# An antibody Fv against an RNA polymerase alpha subunit C-terminal domain-containing protein

The target, an RNA polymerase alpha subunit C-terminal domain-containing protein, was represented by this sequence: MEYEDFLDKLSNPARNALEYEGINNFEKLASLRKKELLSIHGIGPKSLPIVIECLNNVGMKLRE

The starting Fv, with heavy (H:) and light (L:) chains each numbered sequentially, was: VH: QVQLVQSGAEVKKPGASVKVSCKAFGYSFANDLVHWVRQAPGQGLEWVGWISPNGRTTNYAQKFQGRVTMTRDTSISTAYMELSRLRSDDTAVYYCARLLRNIPLKPEPEYWGQGTMVTVSS VL: DIQMTQSPSSVSASVGDRVTIACRASQSVITGLNWYQQRPGKAPQLLIYAASRLQSGVPSRFSGSGSGTDFTLTINSLQPEDFATYYCQQAYSMTPTFGGGTKLEIK

Structure prediction before any mutation:
Amino acid sequence: MEYEDFLDKLSNPARNALEYEGINNFEKLASLRKKELLSIHGIGPKSLPIVIECLNNVGMKLRE
Amino acid sequence: QVQLVQSGAEVKKPGASVKVSCKAFGYSFANDLVHWVRQAPGQGLEWVGWISPNGRTTNYAQKFQGRVTMTRDTSISTAYMELSRLRSDDTAVYYCARLLRNIPLKPEPEYWGQGTMVTVSS
Amino acid sequence: DIQMTQSPSSVSASVGDRVTIACRASQSVITGLNWYQQRPGKAPQLLIYAASRLQSGVPSRFSGSGSGTDFTLTINSLQPEDFATYYCQQAYSMTPTFGGGTKLEIK
């Protein structure tokens, strides 16, 4: 799956928050720990399952 | 080596529009948000808005909603800010900037343009 | 929007003095707080990011502290080139906002 397809599954606030933080590919997304991801202003707990699912789709997972 | 170079000073009448350009040299422009910040004479810094790297997303400060449009052309490494229905209190220096993110994934530099003076007077 | 309040609005000090500038956010910004120096006629320059980290090339006499809502910029052993206006800026939200500025005047 393409990174843009992942972004399209997120709410607009969550999508904009990742864009603002410069997280623009799966490698950068996977470099975050769960705690770091949830600390981003605009990322709520409802975004976490989507992130985990989409990382799994590309053979990745959050750091640690 | 890295520079953000802005278009020259502008003098406008009330009710007109202005379009300020910001061209990047010496780094990959395509991966950065571009912020616009203004400063009226003798006043503090005021954030105007940002445009996303792909130009698809903009975020404007509430007071500029409906009057500002930010665009970019990554093929020429240039961002633009257009402010319409100008009034005298829009007189300011307008800066483009690459500001640091809250959660930097890697150390990164911050860059500011030299500023563009926009004067609105009858 | 997150409002940033700086104090004092101006300060007059001598070379060699220690100066502190306060910044308060209307809500927690965790450590998403930057400090800028602006000399007359120049663009702002980043001094401190993430509340306490010095930007490359910034003299060690500058330091930042705080987290949450209350932050401090400290200049130890003030130098003549430190004459400038200083701004805090929250980088926590997608709508960054600046403090009102503190003008530092050197006697």

All structures and changes in binding described here were predicted by computation, and none was measured.

## Target Y20 and the surrounding binder loops

The first design carried H:W50S, in CDR-H2, and was predicted to underperform the starting Fv. The tryptophan had rested against Y20, a helical residue of the target, and with serine no reliable binding pose emerged. The broad indole ring probably supplied a surface that serine could not replace. The starting Fv remained the baseline, the best design so far and the parent of each new one.

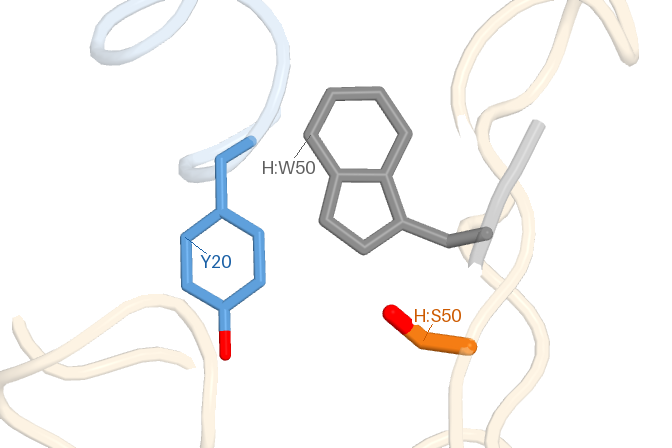
H:W50S beside target Y20, with the old side chain in gray, the new one in orange and the target in blue. The close-ups each come from a single predicted structure, whose polar contacts are dashed; only those that persist from model to model count as bonds in the text.

H:T57S in CDR-H2 and H:I103N in CDR-H3 were evaluated together, and the prediction was unfavorable. The threonine had hydrogen-bonded to target E19, while the isoleucine had lain against target E21 and I40 and bonded to E21 through its backbone. The variant could not be placed with confidence. A polar amide may have suited the nonpolar I40 poorly, but the two mutations were not separated.

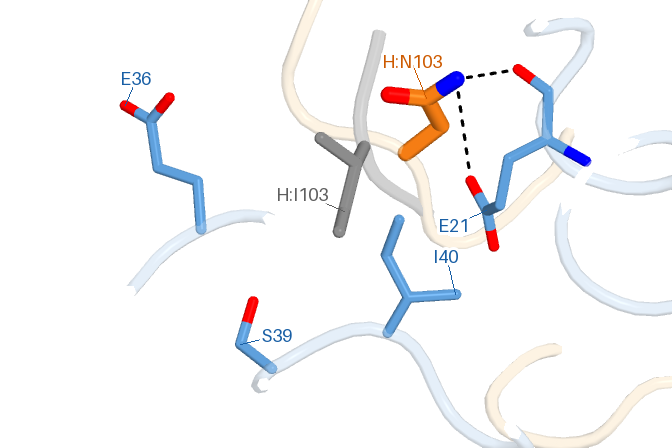
H:I103N with target E21, E36, S39 and I40.

According to the prediction, the CDR-H1 variant H:H35S bound about as well as the baseline. Serine gave up the histidine's contact with target Y20, but H:R101 and the backbone of L:A91 now engaged that tyrosine, while CDR-H3 lost some packing on target E21 and G22. Gains and losses may have balanced, and the mutation was not kept.

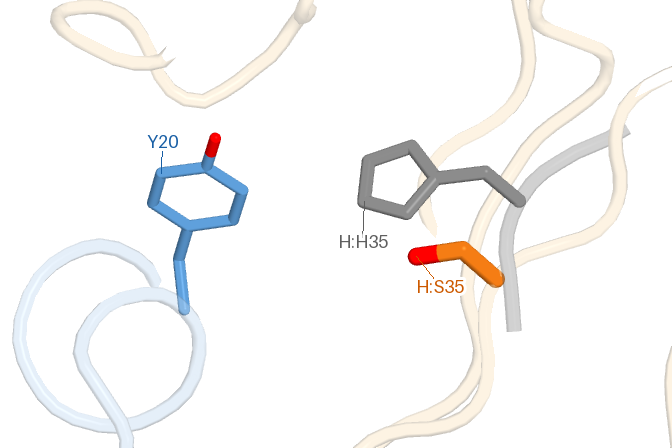
H:H35S beside target Y20.

Under H:R56N in CDR-H2 and L:M94Q in CDR-L3, the modelled interface became neither stronger nor weaker. Removing the arginine cost a salt bridge to target E4 but also took a positive charge away from target R15. The glutamine retained the methionine's contacts with target A17 and Y20, lost N16 and hydrogen-bonded to the backbone of target H41. These exchanges possibly cancelled, and neither mutation was carried forward.

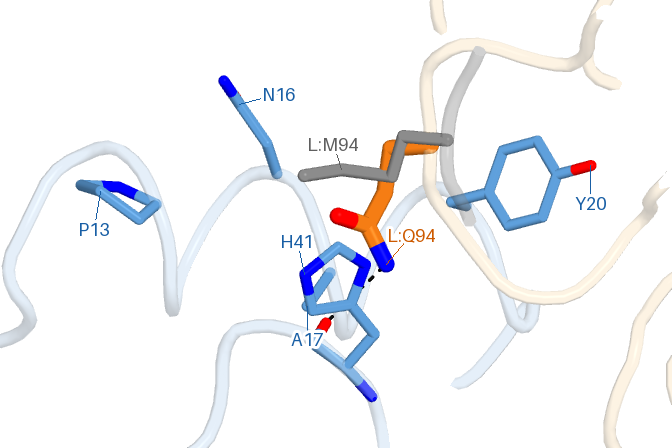
L:M94Q with target P13, N16, A17, Y20 and H41.

## CDR-H3 and the target from E21 to K28

With H:L105G and H:E108Y in CDR-H3, the binder was expected to engage the target less readily. The leucine had touched target K28, whereas the glutamate had no lasting partner on the target. No dependable pose was found for the variant. Glycine may have removed useful packing or loosened the loop, though the tyrosine could also have been responsible.

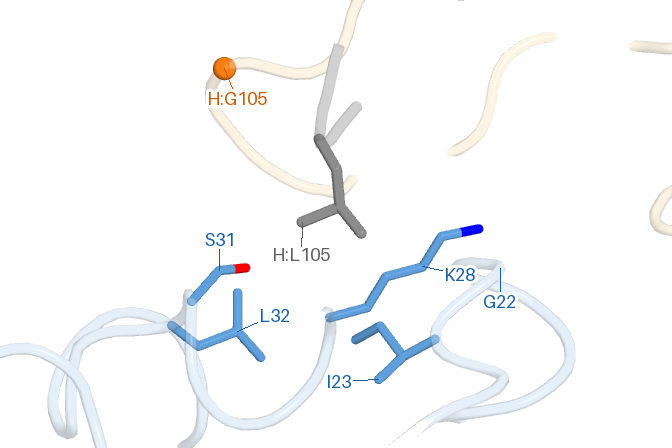
H:L105G, laid onto the baseline's pose, with target G22, I23, K28, S31 and L32.

H:R101P, in the same loop, strengthened predicted binding and became part of the baseline. The arginine had hydrogen-bonded to the backbone of target E21 and leaned on E21 and G22. Proline kept only the packing against E21, a contact that H:I103 lost. Elsewhere, H:T57 settled against target E19, L:P96 met Y20, and the L:A91 backbone hydrogen-bonded to Y20. Proline restricts backbone motion, so it may have held the loop in a shape that seated both chains better.

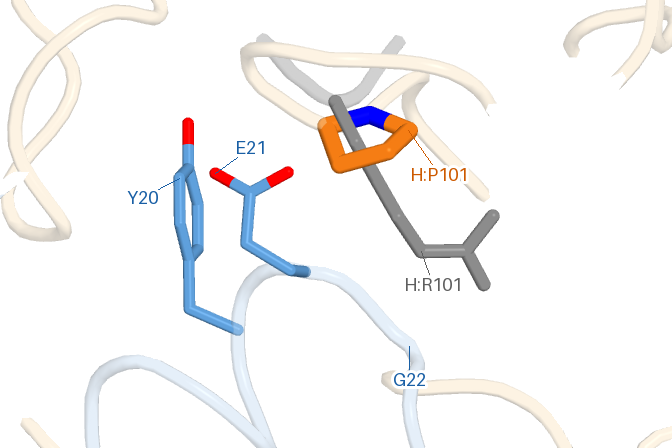
H:R101P with target Y20, E21 and G22.

## CDR-L3 and the heavy-chain edges

When L:A91D in CDR-L3 was assessed, the design fell short of the new baseline in predicted binding. The backbone hydrogen bond to target Y20 survived, but the pose shifted, and packing was lost between H:H35 and Y20 and between H:T57 and target E19. A carboxylate was probably harder to accommodate here than a methyl group.

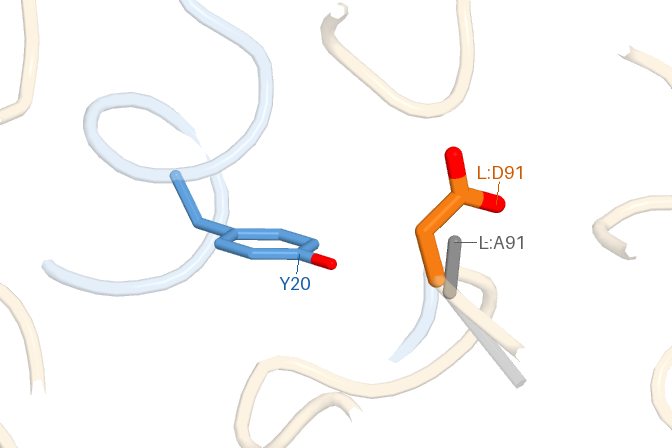
L:A91D beside target Y20.

The computed effect of H:N31H, in CDR-H1, was neutral. Asparagine and histidine both hydrogen-bonded to target N24 through the binder's main chain, which plausibly left the side chain little part to play.

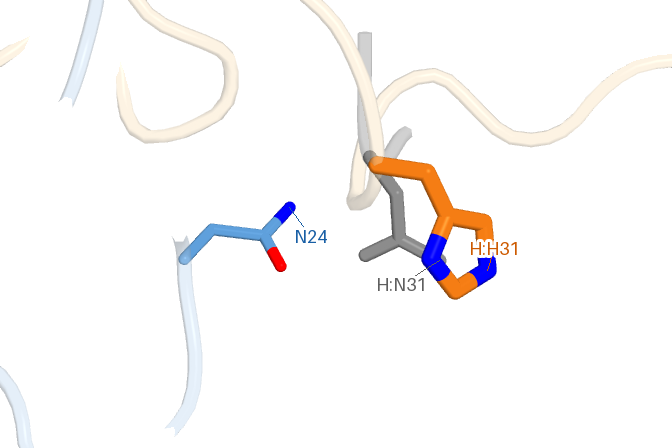
H:N31H beside target N24.

The design combining H:S52R in CDR-H2 with L:S93L in CDR-L3 was predicted to bind far worse than the baseline. H:S52 had only grazed target E19. Arginine pressed against it and formed salt bridges to target E4 and E19, but also approached the positive R15. The leucine preserved its predecessor's backbone bond to target Y20 and contact with H41. Charge repulsion or the cost of desolvation may have outweighed the salt bridges, although the leucine's share remained unknown.

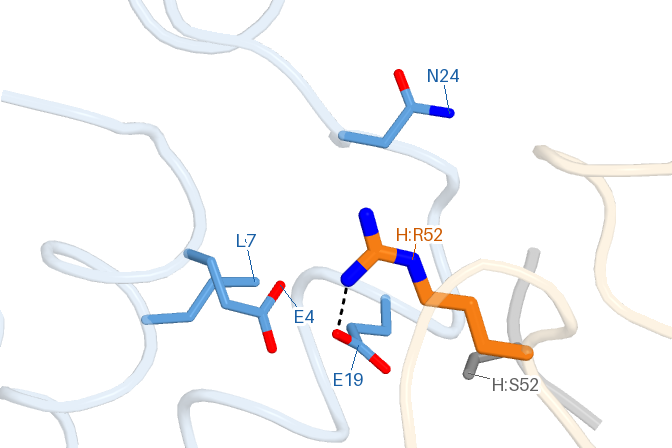
H:S52R with target E4, L7, E19 and N24.

With H:S52R paired instead with its CDR-H2 neighbor H:N54Y, the modelled interface became weaker than the baseline's. The arginine again bridged to target E4 and E19 close to R15, and the tyrosine lost the asparagine's faint contact with E4. Two losses sharing one mutation cast suspicion on the arginine, but it was never tested alone.

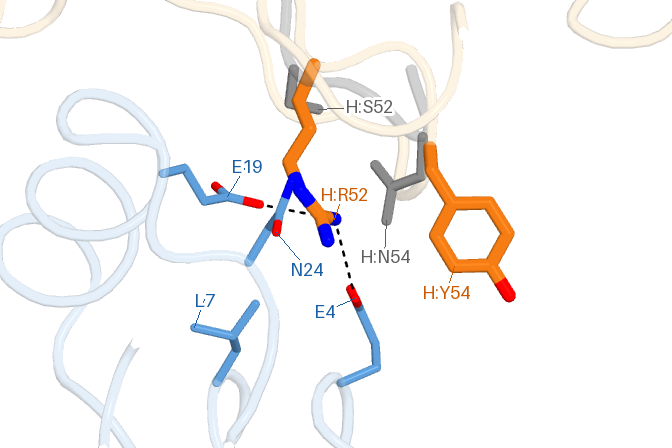
H:S52R and H:N54Y with target E4, L7, E19 and N24.

Given only L:S93R, the binder was expected to bind less readily. The serine had offered a backbone hydrogen bond to target Y20 and rested against H41. The variant adopted a different pose, in which the arginine merely brushed target N25, suggesting that the long, charged side chain did not fit the original arrangement.

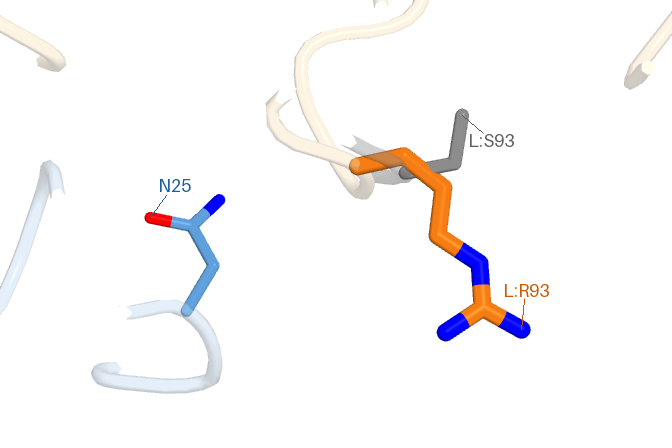
L:S93R near target N25, with the old binder laid onto the new pose.

## The heavy chain along target E19 to N24

H:W50T, in CDR-H2, underperformed the baseline in the prediction. Threonine made no persistent contact where tryptophan had met target Y20. H:H35 also lost Y20, and H:T57 lost its hydrogen bond and packing with target E19, although H:P53 now reached E19. As with serine earlier, a small polar residue seemed unable to stand in for the aromatic ring.

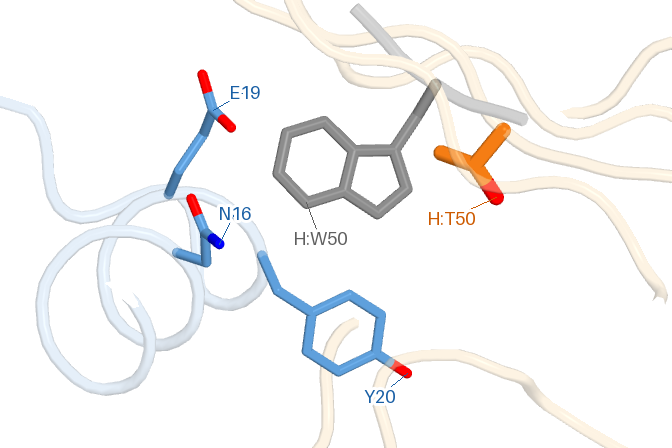
H:W50T with target N16, E19 and Y20.

H:N31Y was evaluated next, and the predicted effect was neutral. Tyrosine kept the asparagine's backbone hydrogen bond to target N24, and its ring found no additional partner, much as with histidine.

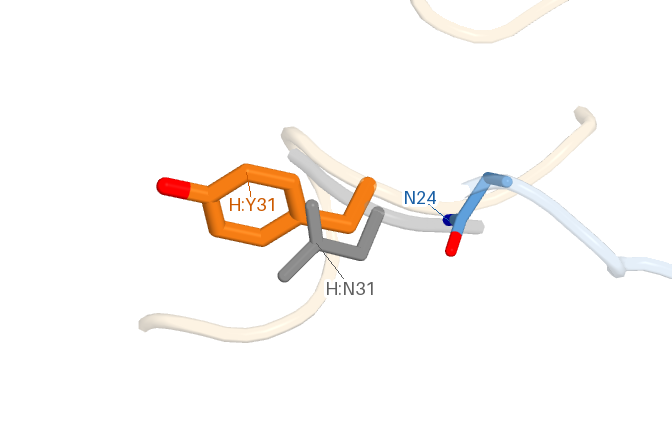
H:N31Y beside target N24.

According to the model, the CDR-H3 variant H:N102F bound far better than the baseline. Phenylalanine preserved the asparagine's backbone hydrogen bond to target E21 and added packing against target S39 and I40, where a helix gives way to a loop. On either side, H:P101 gained contact with target Y20 and H:I103 with E36. The ring probably covered nonpolar surface that the amide had left unused. This mutation joined H:R101P in the baseline.

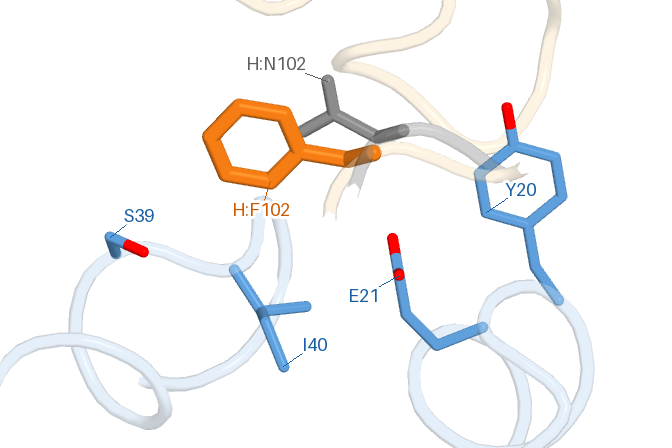
H:N102F with target Y20, E21, S39 and I40.

## CDR-H1 and the two CDR3 loops

Under H:L33A, in CDR-H1, the predicted interface became much weaker. Leucine had lain against target Y20, and alanine made no stable contact. Y20 also lost its packing with H:P101 and its hydrogen bonds to the backbones of L:A91 and L:S93. The leucine's bulk therefore appeared to help position the tyrosine for both chains.

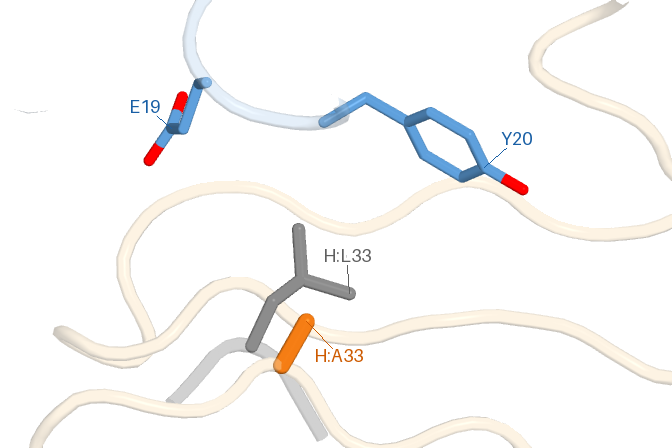
H:L33A with target E19 and Y20.

Carrying H:N31S, the binder was expected to bind much as before. In this baseline the asparagine only skimmed target N24, and serine did the same. Together with the histidine and tyrosine variants, this suggested a position tolerant of both small and large side chains.

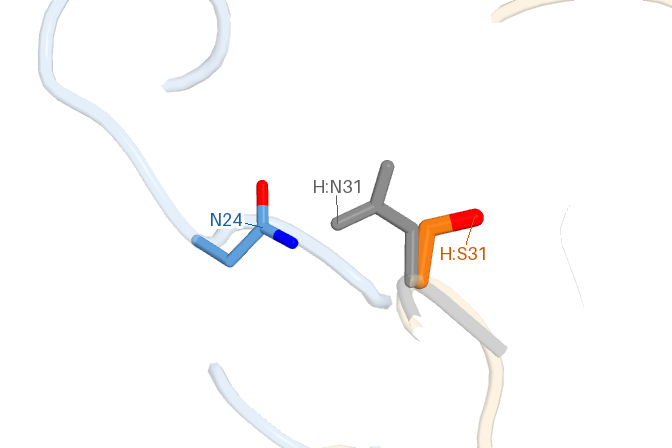
H:N31S beside target N24.

H:I103L in CDR-H3 and L:M94A in CDR-L3 together strengthened predicted binding, and both were kept. Leucine retained the backbone bond to target E21 and the packing on I40 but let go of E36. Alanine still touched target N16 and Y20, though no longer A17. H:L33 gained contact with target E19 and H:W50 with N16, while L:S93 lost its backbone bond to Y20. The altered shapes may have let the target helix sit closer to the heavy chain, but neither mutation could be credited alone.

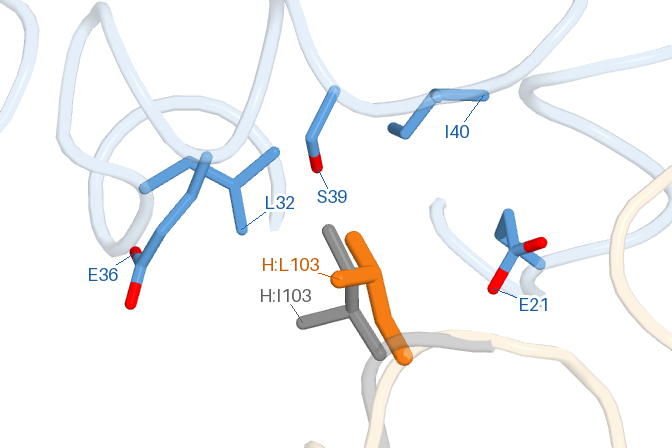
H:I103L with target E21, L32, E36, S39 and I40.

## The whole interface

The best design of the series carried H:R101P, H:N102F, H:I103L and L:M94A. It was predicted to bind far better than the starting Fv, and its interface was modelled with confidence.

Its sequence was: VH: QVQLVQSGAEVKKPGASVKVSCKAFGYSFANDLVHWVRQAPGQGLEWVGWISPNGRTTNYAQKFQGRVTMTRDTSISTAYMELSRLRSDDTAVYYCARLLPFLPLKPEPEYWGQGTMVTVSS VL: DIQMTQSPSSVSASVGDRVTIACRASQSVITGLNWYQQRPGKAPQLLIYAASRLQSGVPSRFSGSGSGTDFTLTINSLQPEDFATYYCQQAYSATPTFGGGTKLEIK

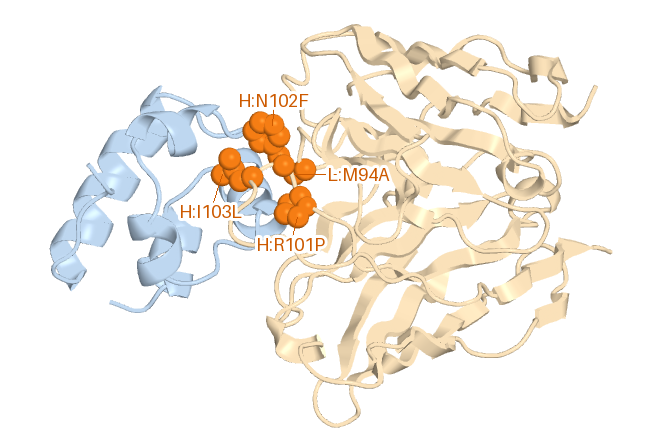
The final complex, with the target in pale blue, the binder in pale orange and the side chains that differ from the start as orange spheres.

The predictions favored a binder that enclosed target Y20 with both chains. That called for a large aromatic residue at H:50 and aliphatic bulk at H:33, accompanied by L:P96 and a small, uncharged residue at L:91. Nearby, H:T57 hydrogen-bonded to target R15 and E19, and L:Y92 and L:S93 lay against target H41.

In CDR-H3 they favored a nonpolar stretch: proline at H:101, phenylalanine at H:102 and an aliphatic residue at H:103, with the main chain bonding to target E21 and the side chains covering S39 and I40. Leucine at H:103 and alanine at L:94 were supported only as a pair. H:31 tolerated every replacement tried, and H:35 accepted serine in the starting Fv.

The predictions argued against shrinking H:W50 or H:L33, and against aspartate at L:91 or arginine at L:93. Less certainly, because they appeared only in pairs, H:I103N, H:L105G and H:S52R were also disfavored, the last despite its salt bridges. On this target, fitted nonpolar packing around backbone hydrogen bonds fared better in the model than added charge.